The starting design was a 79-residue minibinder set against an HK97 gp10 family phage protein from Streptomyces, possibly a single domain of it.

Target: MALTSYPAGGAKRVLAAVEKSLQDCPSVVYKTVLGNSLHAKLSLGEPLEPGDESLRVNMGFSSKGIDNHTAYGLVRIGDVLAVFKFNETFGSTLPKQKKAALMPVLPEYLVARQVKKVEAALQAASTS

Starting binder: NNDDPIELFPFGGVSVYAIVKPDETIVIVIVGKKVYIIIVPKGYELIIRTYLADDDSIRVVVKFGDKRYVFIKYLDDNN

Here is the predicted structure of the unmutated complex.
Amino acid sequence: MALTSYPAGGAKRVLAAVEKSLQDCPSVVYKTVLGNSLHAKLSLGEPLEPGDESLRVNMGFSSKGIDNHTAYGLVRIGDVLAVFKFNETFGSTLPKQKKAALMPVLPEYLVARQVKKVEAALQAASTS
Amino acid sequence: NNDDPIELFPFGGVSVYAIVKPDETIVIVIVGKKVYIIIVPKGYELIIRTYLADDDSIRVVVKFGDKRYVFIKYLDDNN
């Protein structure tokens, strides 16, 4: 879990920008360590329940016979954005049914537990 | 030959990379300050899973053939 604090309204604007970007263009290109390009495909999933608002983002790329998949959870709690990741990497030639069983899914209960910790910490800070 | 590491997971004091070569894949797992290197010969079905476990740890599981490697980073130990 990674936490980022924003000025008022900033975390909400970041989530809106991410959602719109993925609706308009569900792909990204990024550079490897040696500067080669990887093409990742992204998709939106159903929102998570914890927090004030959230996005599920699935990311995947294939390179040199391996598939890499990440399930992201972006959860807003007031002006804080929490980011969660689960990752699976496996051979591109695996049968479809095995690939489907390996695809990462963020478990709602683990996210909820971490979000409650963040909420408690933010509440404590606001009462000092 | 281009031995370009593919970044599989950079998060929470855990990093996982793969270098795919013609005869082997080199899996690099970094947990805190420790670096672990796993050599996967060609022909093995490699599976790597990185996840947040119920005990608030990040776990990396690397499997191929009859081999299984587990790396654990507790979120509260050394931030």
């Amino acid at each position: 879990m990674a936490l980022t604090s924003y000025p008022a309204g900033g975390a909400k604007r970041v989530l809106a920008a991410v959602e719109k970007s993925l609706q308009d263009c569900p792909s990204v290109v990024y550079k490897t360590v040696l500067g080669n390009s990887l093409h990742a495909k992204l998709s939106l999933g159903e929102p998570l329940e914890p927090g004030d608002e959230s996005l599920r983002v699935n990311m995947g790329f294939s390179s040199k016979g391996i598939d890499n998949h990440t399930a992201y959870g972006l959860v807003r709690i007031g002006d804080v954005l929490a980011v969660f990741k689960f990752n699976e990497t496996f051979g591109s030639t695996l049968p479809k049914q095995k690939k489907a069983a390996l695809m990462p899914v963020l478990p709602e209960y683990l996210v909820a537990r971490q979000v409650k910790k963040v909420e408690a910490a933010l509440q404590a800070a606001s009462t000092s | 030959n281009n031995d370009d590491p593919i970044e599989l997971f950079p998060f929470g004091g855990v990093s996982v990379y793969a270098i795919v070569k013609p005869d082997e894949t080199i899996v690099i797992v970094i947990v805190g300050k420790k670096v672990y290197i796993i050599i996967v010969p060609k022909g093995y079905e490699l599976i790597i899973r990185t996840y947040l476990a119920d005990d608030d740890s990040i776990r990396v599981v690397v499997k191929f053939g009859d081999k299984r490697y587990v790396f654990i980073k507790y979120l509260d130990d050394n931030n």

Every structure and binding outcome here came from prediction, with nothing tested at the bench.

Binder strand 1 (I6 to F11) and strand 5 (I47 to L52) both made backbone hydrogen bonds to the target strand running from K85 to T89. At one end, binder D4 hydrogen-bonded to target T32 and N36. At the other, binder D56 formed salt bridges with R113 and K117 on a target helix. This design was the first reference, the best so far against which each mutant was compared.

I47→L/Y51→W was predicted to be neutral, and the reference stayed. On strand 5, leucine lay against target L102 as isoleucine had, and tryptophan took over tyrosine's contact with target F86. Both changes preserved side-chain character and found no new partner.

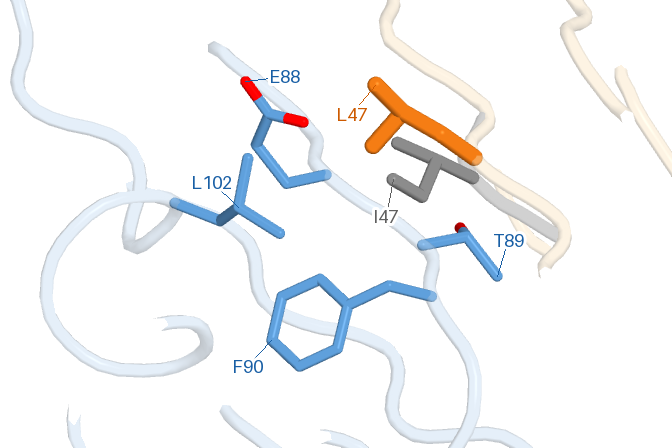
I47→L beside target E88, T89, F90 and L102, with the old side chain gray, the new one orange and target residues blue. The close-ups each come from a single predicted structure, whose polar contacts are dashed; some don't hold up in repeat predictions, and the text doesn't count them.

N2→D/F9→Y was a better predicted binder and became the reference. Binder N2 had only grazed target L34 and K64, whereas D2 made a backbone hydrogen bond to K64. Y9 kept the ring contact with target K85 and N87, adding a hydroxyl that may suit these polar neighbours. Nearby contacts also shifted, with binder D4 leaving target T32, so neither change could be credited alone.

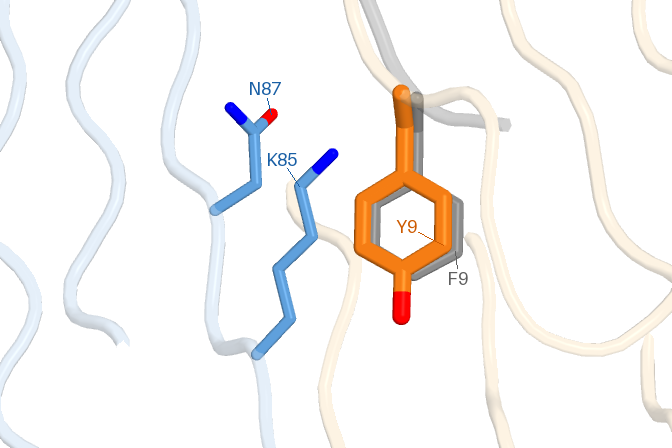
F9→Y with target K85 and N87.

I48→V/R49→K left predicted affinity about level and was not kept. The smaller valine held the backbone hydrogen bond to target T89 but lost the packing against it. Lysine still touched target E88, without arginine's salt bridge. Those side-chain contacts seemed dispensable, although binder D4's return to target T32 may have compensated.

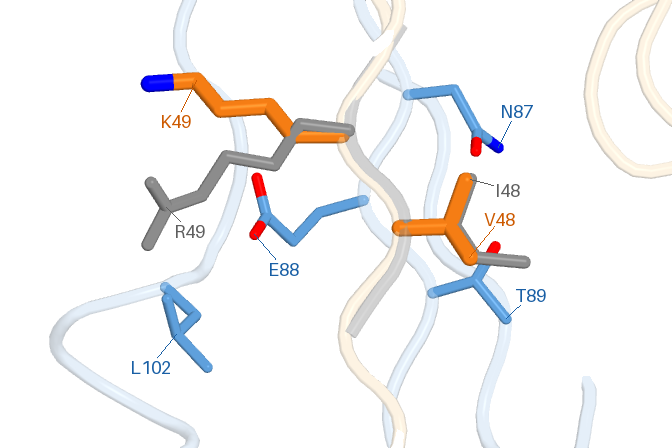
I48→V/R49→K near target N87, E88, T89 and L102.

L52→H/D55→N underperformed in silico. Binder L52 had rested on target Q114, while the more polar histidine instead contacted target M1 and hydrogen-bonded to its backbone. N55 lost aspartate's faint contact with target R113, and binder D54 let go of target Y109. A looser hold on this helix was a plausible cause.

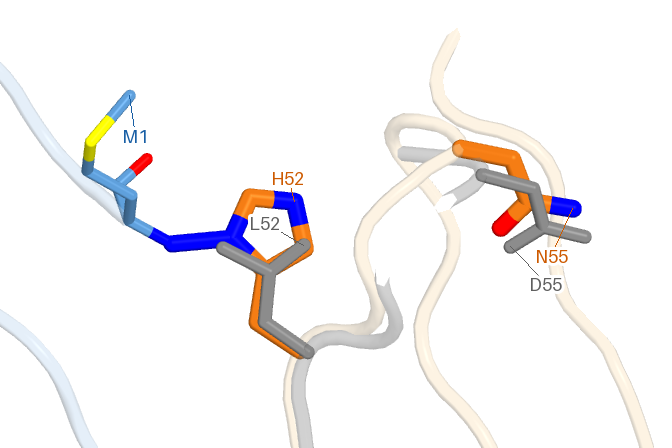
L52→H/D55→N with target M1, the old binder superposed on the new pose.

I6→R/I47→M was predicted to weaken binding sharply, and the complex could not be modelled with confidence. Binder I6 had nestled against target F61, S63 and K64, and I47 against target L102. Arginine's charge beside an aromatic ring and a lysine was the likelier problem, but there were no reliable new contacts to check.

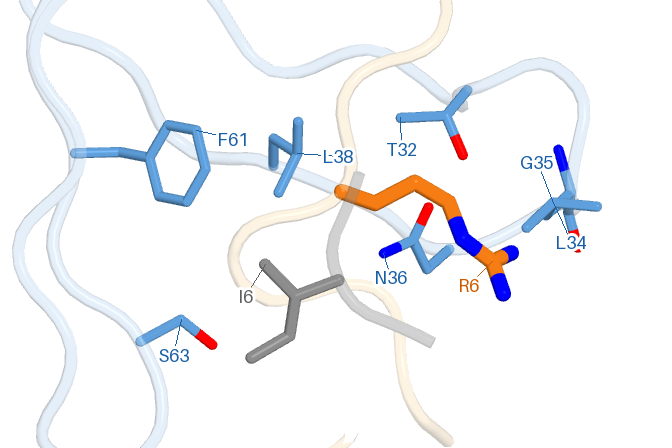
I6→R, superposed on the earlier pose, among target T32, L38, F61 and S63.

Predicted affinity rose with P10→K/K63→R, which became the reference. Proline had only brushed target K85 in the previous reference, while K10 made a backbone hydrogen bond to it, perhaps because a strand settles more easily without proline's ring. Binder residue 63, on strand 6, had no lasting target contact before or after. Binder D4 also regained target T32.

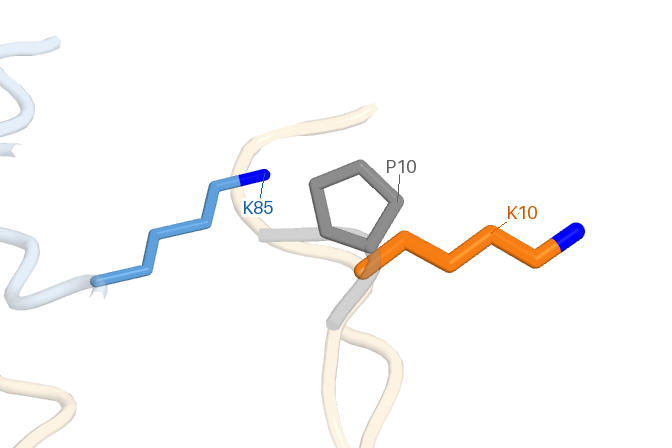
P10→K with target K85.

G12→E/I47→T outperformed the reference in silico and replaced it. In the loop after strand 1, glutamate reached target M1 and A2, where glycine had made no stable contact. Threonine traded isoleucine's packing on target L102 for glancing contacts, and the salt bridges from binder E45 and R49 to target K98 and E88 disappeared. The contacts thus pointed to E12, though it was not tried alone.

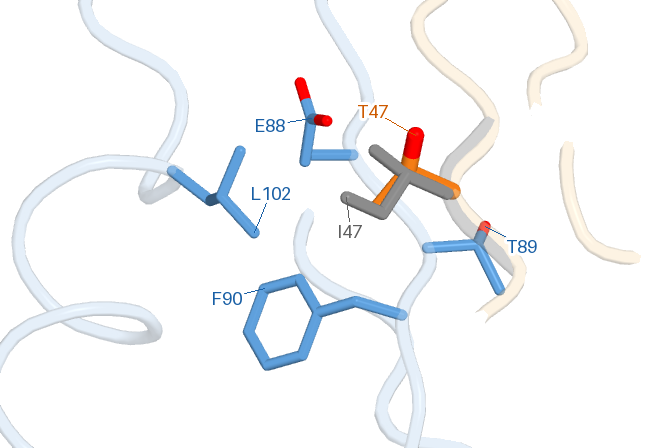
I47→T near target E88, T89, F90 and L102.

P5→I/I6→K was a poorer predicted binder. Binder I5 still touched target V33 but lacked proline's backbone hydrogen bond to it. K6 lay against target S63, giving up isoleucine's contact with target F61. Either a less rigid loop or the lost hydrophobic contact could have been responsible.

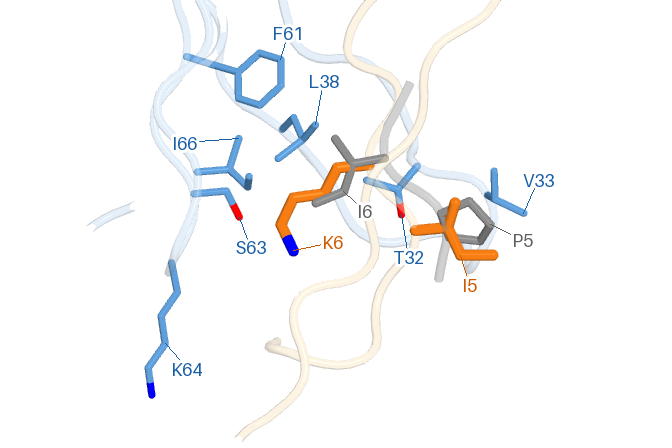
P5→I/I6→K near target V33, F61, S63 and K64.

With P5→M/F11→V, predicted affinity fell steeply. Methionine preserved proline's packing and backbone bond with target V33. Binder F11 had spanned target A2, V83 and K85, but the short valine reached only K85, and binder E12 came away from target M1 and A2. The missing ring looked like the main cost.

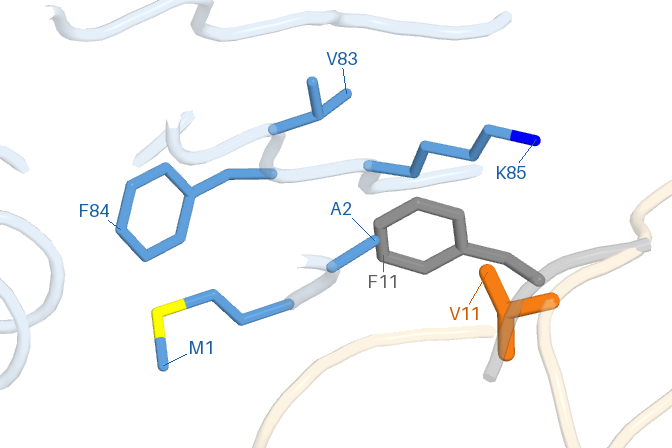
F11→V with target M1, A2, V83 and K85.

I6→E/K10→A was predicted to be deleterious. Binder A10 kept the backbone bond to target K85. E6 gained a hydrogen bond to target S63 and a salt bridge with K64 but left F61, while binder D4 lost target T32. The new polar contacts apparently did not repay these losses.

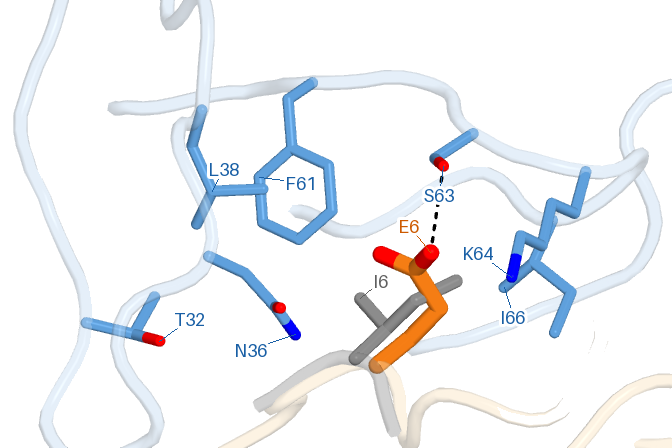
I6→E among target T32, F61, S63 and K64.

F11→E/T47→Y was a far poorer predicted binder. Binder Y47 gained a hydrogen bond to target E88 and contact with L102. E11 bonded to the backbone of target M1 but abandoned A2, V83 and K85, and binder Y9 and E12 lost contacts too. A carboxylate was probably a poor replacement for a ring on this largely nonpolar patch.

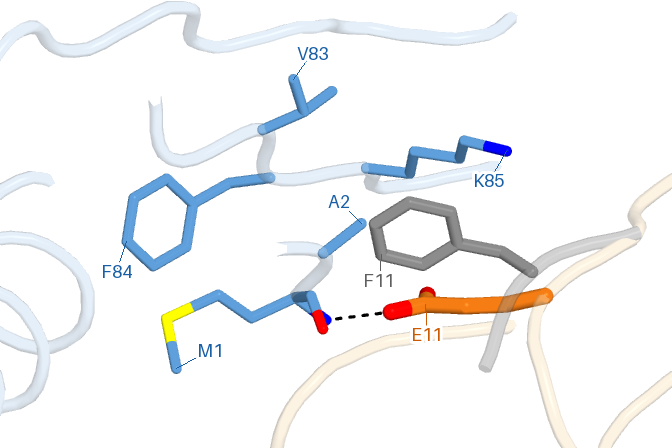
F11→E with target M1, A2, V83 and K85.

Y9→F/F11→M was predicted to weaken binding. In the reference, binder Y9 hydrogen-bonded to the backbone of target K85, and phenylalanine kept the packing without that bond. M11 held target V83 and K85 but exchanged A2 for M1, and binder E12 also lost A2. Either the hydroxyl or the ring at 11 could have been missed.

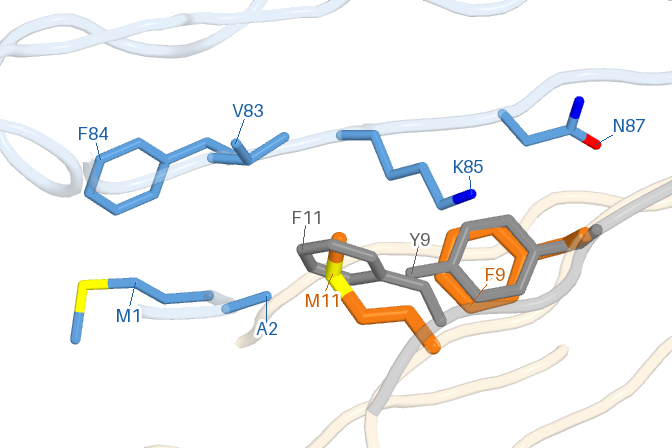
Y9→F/F11→M near target A2, V83, K85 and N87.

F11→M/I48→Y underperformed severely in silico and gave no trustworthy model of the complex. Binder I48 had made both backbone and side-chain contact with target T89. Since M11 had allowed a defined pose in the previous mutant, a bulky tyrosine disturbing this strand pairing was a reasonable suspect.

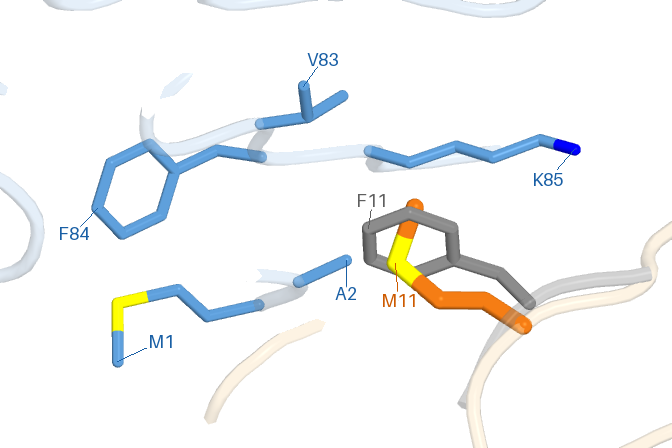
F11→M with target M1, A2, V83 and K85.

Predicted affinity fell with F11→M/E12→V. This time methionine touched target M1, A2 and K85 but missed V83, and the shorter V12 lost glutamate's hold on M1 and A2. Methionine's differing contacts between mutants suggested that a flexible chain filled the patch less well than a flat ring.

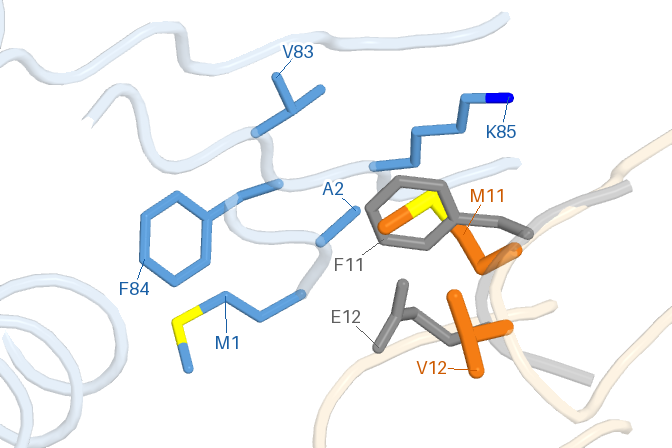
F11→M/E12→V with target M1, A2, V83 and K85.

D3→N/T50→K made no clear difference to predicted binding and was not carried forward. Binder residue 3 only skimmed target L34 in either form. K50 kept the backbone bond to target N87 and added hydrogen bonds to N87 and T89. These brought no evident gain, perhaps because ordering and desolvating a lysine has its own cost.

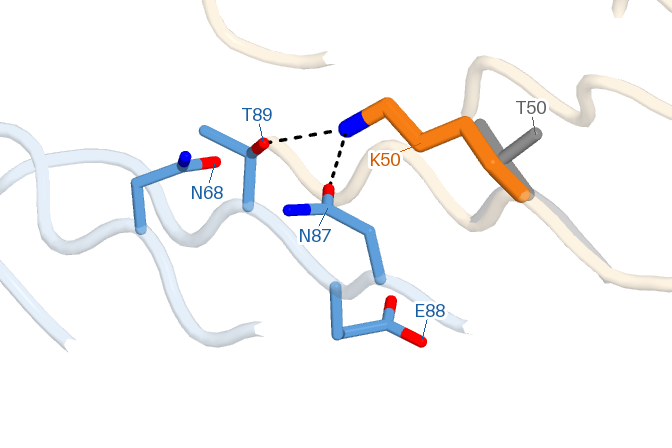
T50→K near target N68, N87, E88 and T89.

D4→I/L8→H was predicted to be strongly deleterious. Binder H8 kept leucine's backbone bonds to target N68 and N87 and added hydrogen bonds to N68 and T89. Isoleucine, however, could not replace aspartate's bonds to target T32, N36 and the L34 backbone, and binder P5 came off target V33. Release of this loop was the likelier explanation.

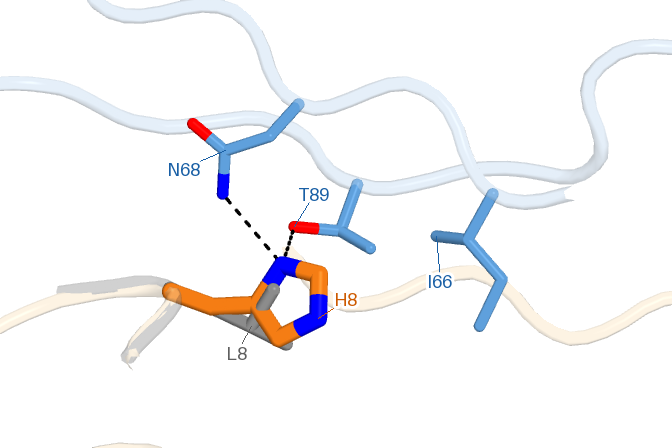
L8→H with target I66, N68 and T89.

The best design overall was the reference reached with G12→E/I47→T, which also carried N2→D/F9→Y and P10→K/K63→R. It was a far better predicted binder than the starting design, with a confidently modelled interface.

Final binder: NDDDPIELYKFEGVSVYAIVKPDETIVIVIVGKKVYIIIVPKGYELTIRTYLADDDSIRVVVRFGDKRYVFIKYLDDNN

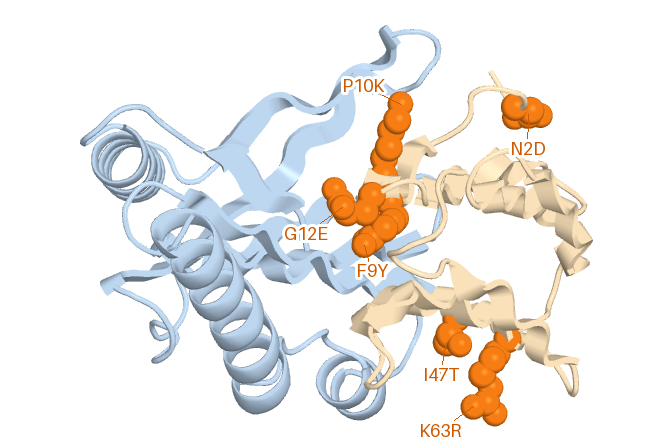
The final complex, with the target pale blue, the binder pale orange and side chains that differ from the start as orange spheres.

Because changes came in pairs, preferences at single positions remained inferences. The predictions favored a binder whose strands 1 and 5 hydrogen-bonded along target K85 to T89, with a phenyl ring at binder 11 covering target A2, V83 and K85, and a hydrophobic isoleucine at 6 against target F61. Around these, they favored aspartate at 4 for target T32 and N36, tyrosine at 9 and a non-proline residue at 10 beside target K85, and glutamate at 12 reaching target M1 and A2. Binder L52, D54 and D56 held the target helix from Y109 to K117, though D54 and D56 were never varied.

Conservative changes at binder 47 to 49 and 51 were tolerated, and extra polar contacts at 50 brought no predicted benefit. The predictions disfavored mutants with a charge at 6, no ring at 11, a hydrophobic residue at 4, a bulky aromatic at 48 or histidine at 52.